# Variants of a nanobody against a DUF1413 protein

The target is a DUF1413 domain-containing protein from Eubacteriales.

Target sequence: MDLLSRAIGRLETLDSNTQFILEDLFTSKEWSNLQNLNQTYSLGRSFKKVVDLNVLSVEALPDNGGTQRYKKI

Starting nanobody, numbered sequentially along the chain: QLQLVETGGGLVKPGGSLRLSCVVSGFTVGDDLMAWVRQAPGKELEWVSSIFAEYGATYYEDSVKGRFTISTDNAKNTLYLQMSSLKPEDTAVYYCARLEVPPDDNVSLHWGQGTQVTVSS

Computed backbone of the complex, before any changes:
Amino acid sequence: MDLLSRAIGRLETLDSNTQFILEDLFTSKEWSNLQNLNQTYSLGRSFKKVVDLNVLSVEALPDNGGTQRYKKI
Amino acid sequence: QLQLVETGGGLVKPGGSLRLSCVVSGFTVGDDLMAWVRQAPGKELEWVSSIFAEYGATYYEDSVKGRFTISTDNAKNTLYLQMSSLKPEDTAVYYCARLEVPPDDNVSLHWGQGTQVTVSS
């Protein structure tokens, strides 16, 4: 199962107006595995690109210099 | 060879219903994020609805919630958009789209030729 597809599929579980970061869509074990494989940055870029295509009920929140934040609409 | 073919558009009166179909080949419709987008005359493309059937996930733009239903039929490899309570502002060319995520991270949409929906008295 493709990691990006997994993140997209799990968006459905979030309530409207929930703010989140990509890490929130994964279990602690899954996220640790991604960190150990140095895959969190590339996954983050791909997820942001999908959000920017505007085909999901998700808004990228303004950049505050930290981890990209999103809002479920 | 990847193909998406939209059908089911037509002329309908306000308050009416239509079901759009998108027959896909070259991939399994339920394995990817699929979407309907539309373009009204003189306007930019507008997202309508998305489905990721493998996860049971559906998403709708606010103006179509409660009126439109997106679905898939894996046996027919077909994406649907059931439209009801149609309004003149729903008039547009409707496109079926697939999210493409190639190994080099060039995320994009691939879409078909579109089908015209006209809502008019």
């Amino acid at each position: 199962m493709d990691l990006l597809s997994r993140a997209i599929g799990r968006l459905e579980t979030l309530d409207s107006n929930t703010q989140f970061i990509l890490e929130d869509l994964f279990t602690s074990k899954e996220w640790s595995n991604l960190q150990n494989l140095n895959q969190t940055y590339s996954l983050g870029r791909s997820f942001k690109k999908v959000v920017d295509l505007n085909v999901l009920s998700v808004e990228a929140l303004p950049d505050n210099g930290g981890t990209q934040r999103y809002k479920k609409i | 060879q990847l193909q998406l073919v939209e059908t089911g558009g037509g002329l309908v009166k306000p308050g009416g219903s239509l079901r759009l179909s998108c027959v896909v080949s070259g991939f399994t419709v339920g394995d990817d994020l699929m979407a309907w987008v539309r373009q009204a005359p003189g306007k930019e493309l507008e997202w309508v609805s998305s489905i990721f059937a493998e996860y049971g996930a559906t998403y709708y733009e606010d103006s179509v919630k409660g009126r439109f239903t997106i679905s898939t039929d894996n046996a027919k490899n077909t994406l649907y958009l059931q439209m009801s309570s149609l309004k003149p502002e729903d008039t547009a060319v409707y496109y079926c789209a697939r999210l493409e995520v190639p190994p080099d991270d060039n995320v994009s949409l691939h879409w078909g030729q579109g089908t015209q929906v006209t809502v008019s008295s």

All structures here, and the binding outcomes drawn from them, are computed rather than measured.

## Mutant 1

In the binder's CDR2, Tyr59 rests against target Leu11, Leu56 and Ser57 and hydrogen-bonds to the backbone of Ile8. What follows from swapping tyrosine 59 to phenylalanine?

Predicted affinity rises, and the swap is kept. Phe59 retains the packing without the hydrogen bond, while binder Leu109 loses contact with target Leu53. The hydroxyl may cost more to bury in this largely nonpolar patch than its bond repays.

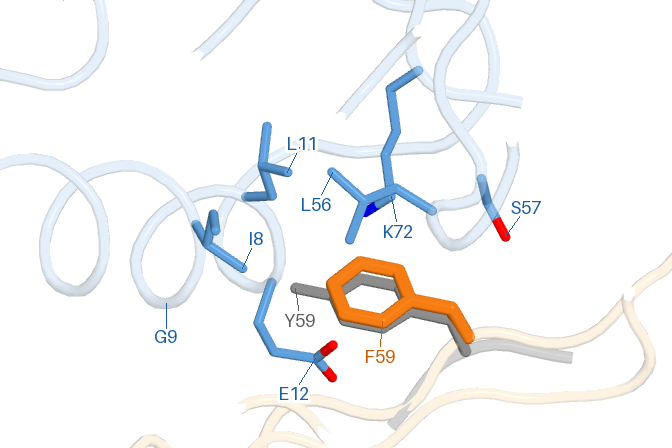
Tyrosine 59 to phenylalanine, with the old side chain gray, the new one orange, and target residues including Ile8, Leu11 and Leu56 blue. Each close-up shows one of several predicted models, with close polar atoms joined by dashes; the text follows the consensus of the predictions, so the two can differ.

## Mutant 2

In the best design so far, Asp105 of CDR3 hydrogen-bonds to target Ser46 and, through its backbone, to Lys49. How does aspartate 105 to threonine fare?

Predicted affinity falls sharply. Thr105 keeps only the backbone bond. Losing the Ser46 bond, along with a negative charge beside a basic stretch of helix, probably accounts for the drop.

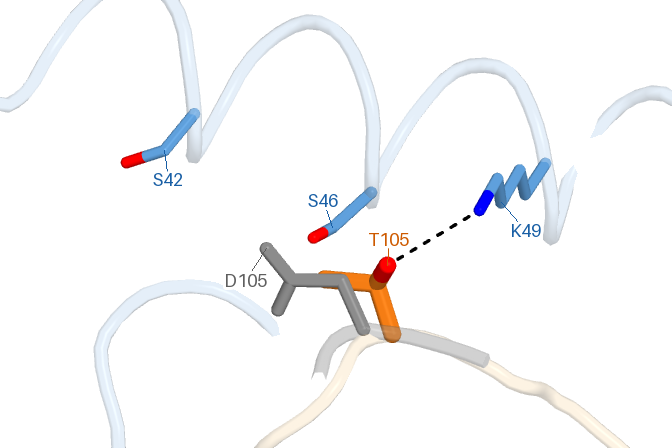
Aspartate 105 to threonine, near target Ser42, Ser46 and Lys49.

## Mutant 3

Leu33 in CDR1 touches Leu56 in a target loop. What does leucine 33 to tryptophan do?

It causes a large fall in predicted affinity. The binder can no longer be placed reliably, perhaps because the indole is too bulky for the space leucine fills.

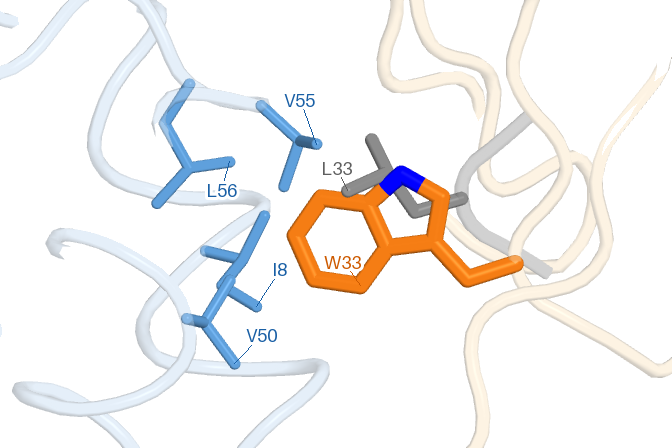
Leucine 33 to tryptophan, near target Ile8, Val50, Val55 and Leu56.

## Mutant 4

Val101 in CDR3 contacts Leu4 on a target helix. What is the effect of valine 101 to proline?

Predicted affinity falls. Pro101 makes no lasting contact with the target, and its constrained backbone may bend the loop away from Leu4.

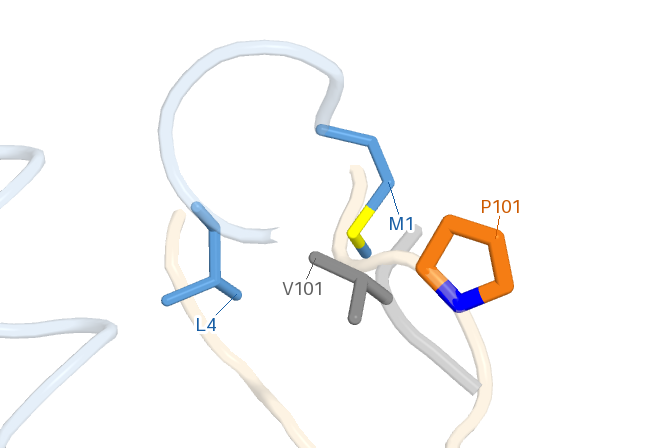
Valine 101 to proline, beside target Met1 and Leu4.

## Mutant 5

Tyr55 in CDR2 lies along target Ser5, Arg6 and Gly9, while Leu99 in CDR3 meets target Val50. What happens with tyrosine 55 to phenylalanine plus leucine 99 to aspartate?

Predicted affinity falls steeply, and no dependable bound arrangement emerges. Burying a charge against Val50 is a plausible cause, though this mutant alone cannot separate the swaps.

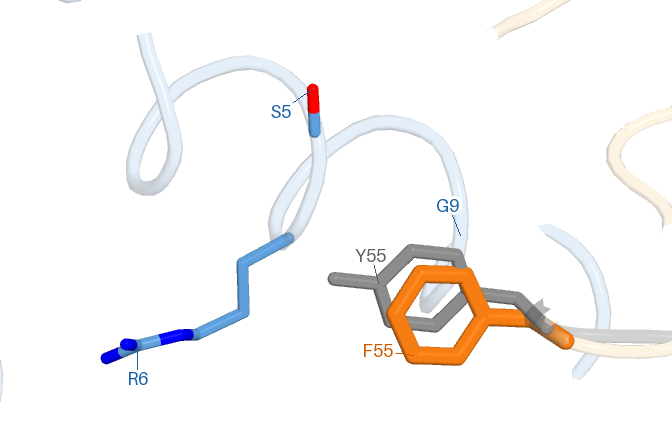
Tyrosine 55 to phenylalanine, laid onto the earlier design's pose beside target Ser5, Arg6 and Gly9.

## Mutant 6

Gly56 in CDR2 only grazes target Glu12. How does the design respond to glycine 56 to histidine?

Predicted affinity stays about level, and the swap is not kept. His56 has the same marginal contact, suggesting that the added ring faces mostly solvent.

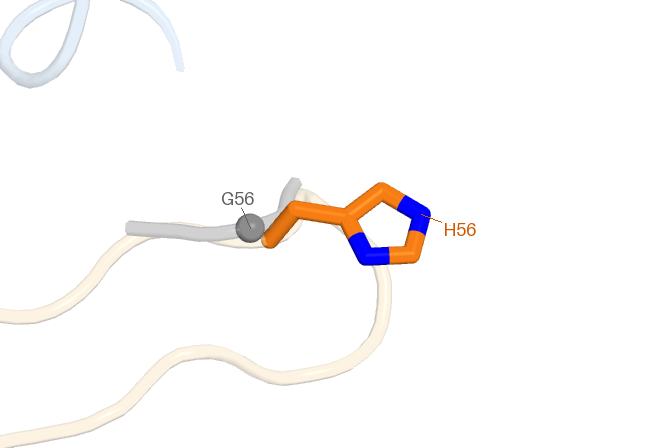
Glycine 56 to histidine, with no target residue close enough to draw.

## Mutant 7

Phe52 in CDR2 presses against target Ser5 and Ile8, and Ser108 in CDR3 brushes target Leu53. What comes of phenylalanine 52 to serine with serine 108 to glycine?

The pair lowers predicted affinity. Ser52 hardly reaches Ile8, while Gly108 still skims Leu53. Lost nonpolar packing at 52 could explain this, but a more flexible CDR3 might also contribute.

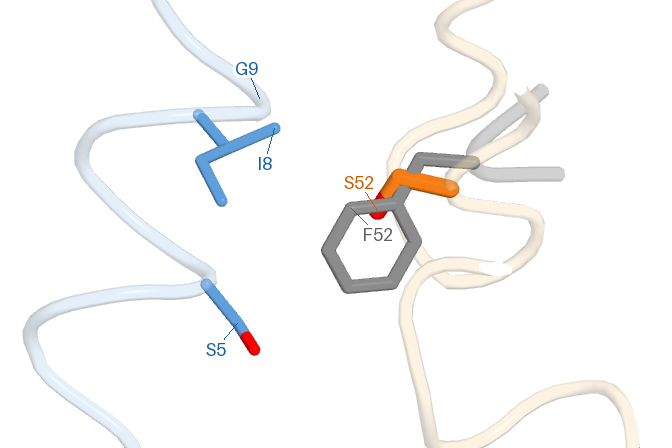
Phenylalanine 52 to serine, near target Ser5, Ile8 and Gly9.

## Mutant 8

Binder Phe59 contacts target Leu11, Leu56 and Ser57, and Val107 in CDR3 sits against target Lys49, Val50 and Leu53. What if the swaps are phenylalanine 59 to histidine and valine 107 to tyrosine?

Predicted affinity falls a long way, leaving the binder's placement uncertain. Added polarity at 59, added bulk at 107, or both may be responsible.

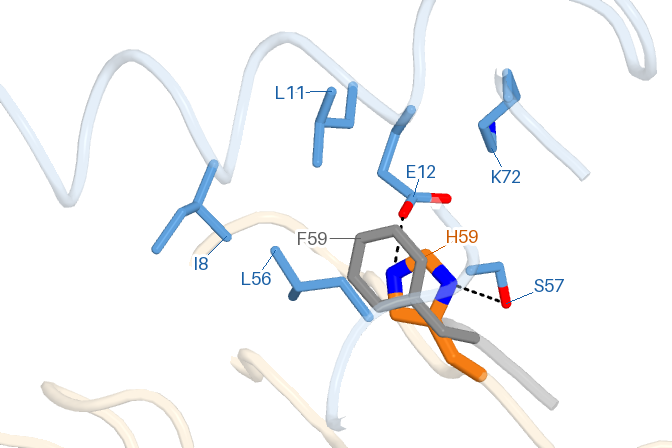
Phenylalanine 59 to histidine, among target residues including Leu11, Leu56 and Ser57.

## Mutant 9

Binder Leu33 meets target Leu56, and binder Phe52 meets target Ser5 and Ile8. How does leucine 33 to threonine fare alongside phenylalanine 52 to tyrosine?

The fall in predicted affinity is large, with no reliable model of the complex. Both swaps bring hydroxyls toward a mostly nonpolar surface, so either could be at fault.

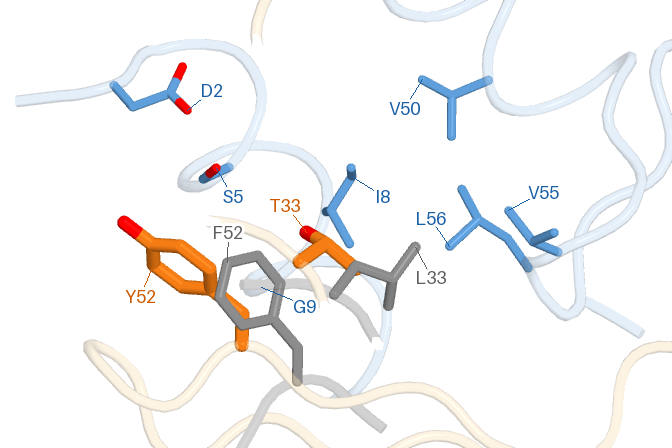
Phenylalanine 52 to tyrosine and leucine 33 to threonine, near target residues including Ser5, Ile8 and Leu56.

## Mutant 10

Binder Tyr55 covers Ser5, Arg6 and Gly9 on the target helix. What does tyrosine 55 to phenylalanine do alone?

Predicted affinity is essentially unchanged, so tyrosine stays. Phe55 keeps those contacts and adds target Met1, while binder Leu109 regains target Leu53. The hydroxyl appears dispensable, which points to Asp99 as the problem in mutant 5.

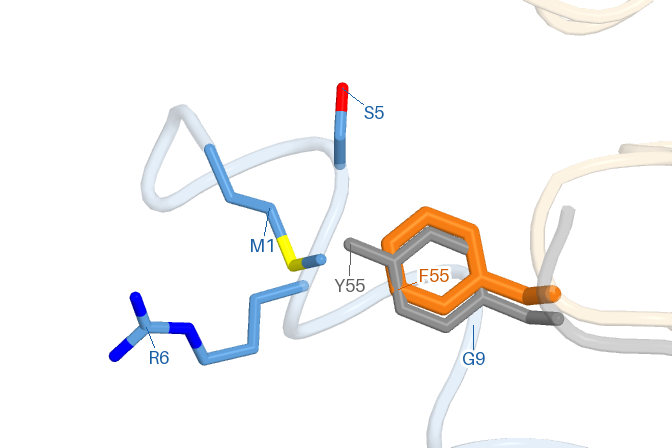
Tyrosine 55 to phenylalanine, beside target Met1, Ser5, Arg6 and Gly9.

## Mutant 11

Binder Val101 leans on target Leu4. Where does valine 101 to leucine take the design?

Predicted affinity falls, although Leu101 touches both Leu4 and Ser5 of the target. The contacts do not explain the loss; the longer side chain may fit the loop less comfortably.

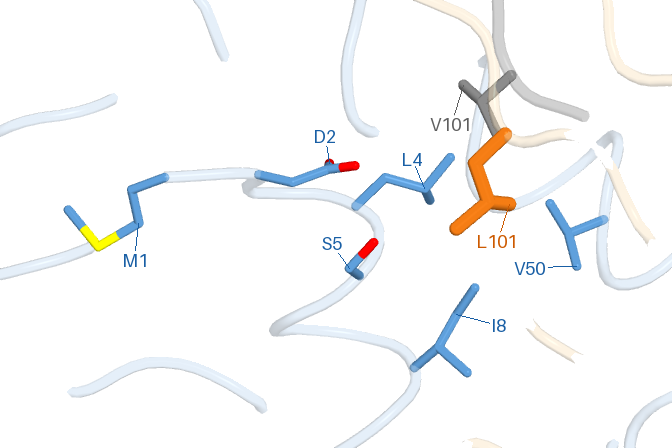
Valine 101 to leucine, near target residues including Leu4 and Ser5.

## Mutant 12

Thr58 in CDR2 lightly touches target Glu12, and binder Val107 nestles against target Lys49, Val50 and Leu53. What results from threonine 58 to isoleucine with valine 107 to tryptophan?

Predicted affinity falls heavily. Ile58 remains peripheral, while Trp107 gives up Leu53 and reaches target Leu4 and Ser46. Binder Leu109 also loses target Val55. The large ring may displace CDR3, though its effect is not isolated.

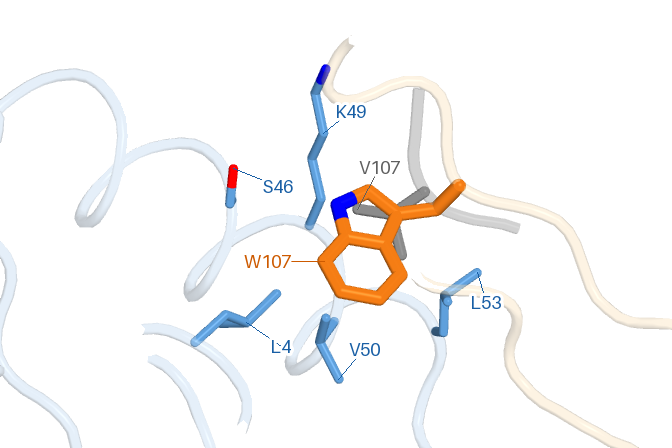
Valine 107 to tryptophan, among target Leu4, Ser46, Lys49, Val50 and Leu53.

## Mutant 13

Binder Val101 contacts target Leu4, and binder Ser108 just reaches target Leu53. What about valine 101 to alanine together with serine 108 to tyrosine?

Predicted affinity holds about steady, and neither swap is kept. Ala101 and Tyr108 only graze those respective partners, while binder Leu109 regains Leu53. Either close packing on Leu4 is dispensable or the other changes offset its loss.

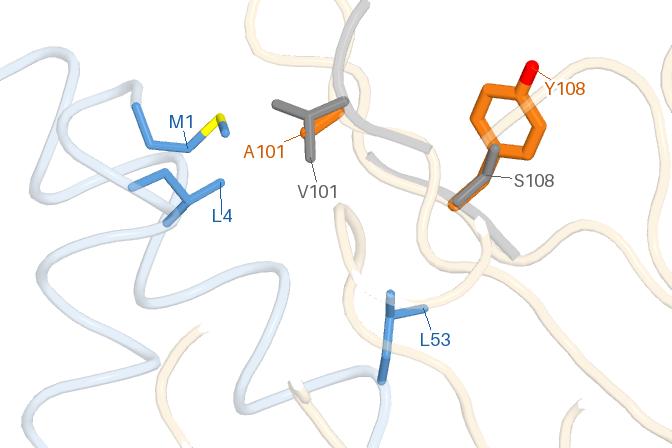
Valine 101 to alanine and serine 108 to tyrosine, with target Met1, Leu4 and Leu53.

## Mutant 14

Ser50 in CDR2 hydrogen-bonds to the backbone of Val55 in the target loop. What does serine 50 to valine change?

Predicted affinity falls sharply, and the model settles on no trustworthy complex. Valine's side chain cannot make that bond and probably crowds the loop as well.

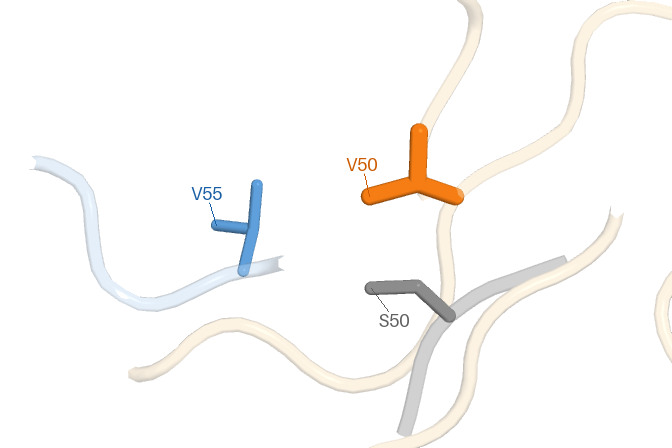
Serine 50 to valine, beside target Val55.

## Mutant 15

Binder Phe52 lies against target Ser5 and Ile8. How does phenylalanine 52 to leucine fare?

Predicted affinity rises, making this the best design so far. Leu52 touches the same two residues, so new partners do not explain the gain. Leucine may fit the helix more easily than a ring while supplying nonpolar surface that serine lacks.

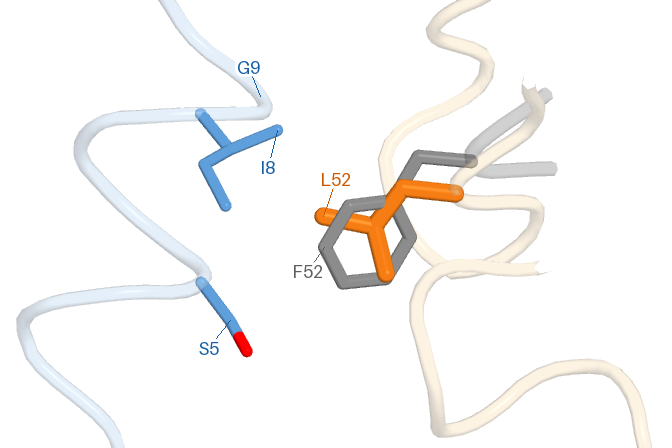
Phenylalanine 52 to leucine, near target Ser5, Ile8 and Gly9.

## Mutant 16

Binder Phe59 now contacts target Ile8, Leu11, Leu56 and Ser57. What follows from phenylalanine 59 to aspartate?

There is a steep fall in predicted affinity. Asp59 hydrogen-bonds to Ser57 and forms a salt bridge with target Lys72, but abandons all three nonpolar partners. Binder Tyr60 also loses its backbone bond to Ser57. The new polar contacts apparently cannot replace the ring's packing.

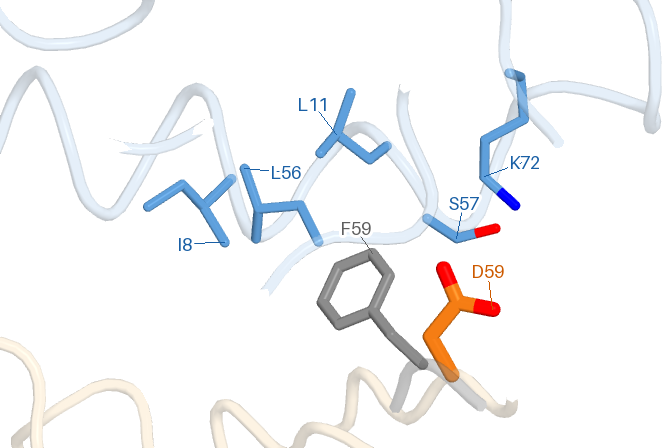
Phenylalanine 59 to aspartate, with target Ile8, Leu11, Leu56, Ser57 and Lys72.

## Mutant 17

Neither Asp32 in CDR1 nor Pro102 in CDR3 consistently touches the target. What happens with aspartate 32 to asparagine and proline 102 to tyrosine?

Predicted affinity rises, and both swaps are kept. Neither new residue makes a lasting contact. Elsewhere, binder Asp105 gains target Ser42 and loses its backbone bond to Lys49, and framework Trp47 loses target Ser57. An indirect shift in loop shape is possible, but neither swap can be credited alone.

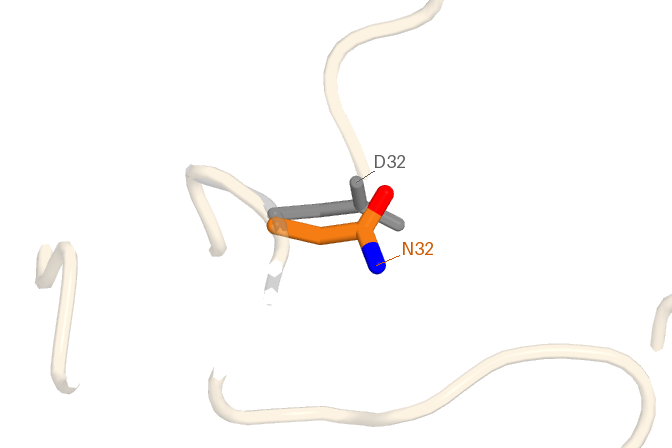
Aspartate 32 to asparagine, with no target residue near enough to show.

## Mutant 18

Binder Gly56 makes only glancing contact with target Glu12. What is the effect of glycine 56 to isoleucine?

Predicted affinity hardly moves, so glycine remains. Ile56 merely brushes Glu12, as histidine did, consistent with a tolerant position at the rim.

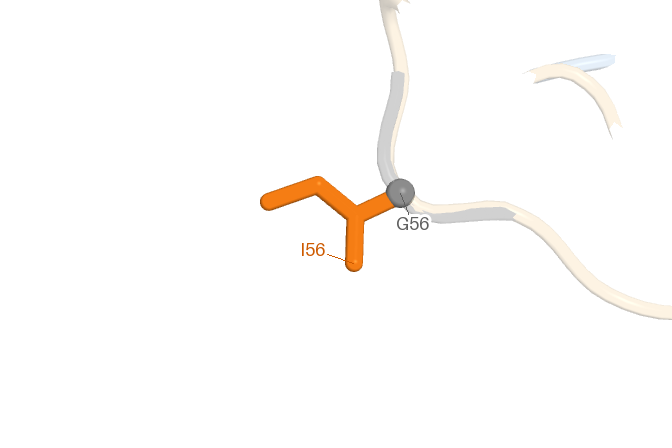
Glycine 56 to isoleucine, with no target residue within drawing range.

## What this target wants from a binder

The best design overall is mutant 17, with predicted affinity far above the start. It carries tyrosine 59 to phenylalanine, phenylalanine 52 to leucine, aspartate 32 to asparagine and proline 102 to tyrosine.

Final sequence: QLQLVETGGGLVKPGGSLRLSCVVSGFTVGDNLMAWVRQAPGKELEWVSSILAEYGATFYEDSVKGRFTISTDNAKNTLYLQMSSLKPEDTAVYYCARLEVYPDDNVSLHWGQGTQVTVSS

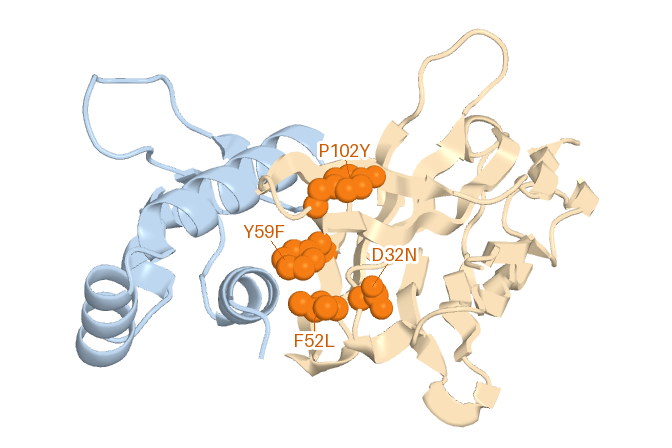
The whole final complex, with the target pale blue, the binder pale orange, and side chains that differ from the start as orange spheres.

The predictions favor a closely fitted nonpolar core. Binder Phe59, Leu52 and Leu33 together cover target Ile8, Leu11 and Leu56. Binder Leu99, Val107 and Leu109 cover target Val50, Leu53 and Val55, and a compact Val101 meets target Leu4. At binder position 55, either tyrosine or phenylalanine suits the helix surface.

Polar contacts are favored at particular spots. Binder Ser50 and Trp47 bond to the backbone of target Val55. In the final design, binder Asp105 engages target Ser42 and forms a salt bridge with Arg45, while binder Asn106 bonds to target Lys49. Binder position 56 is permissive, and Asn32 and Tyr102 are supported only as a pair.

In the binder, the predictions disfavor aspartate at 59 and probably 99, tryptophan at 33, proline or leucine at 101, valine at 50 and threonine at 105. Paired swaps also caution, less firmly, against large aromatics at 107 and hydroxyl-bearing side chains at 52.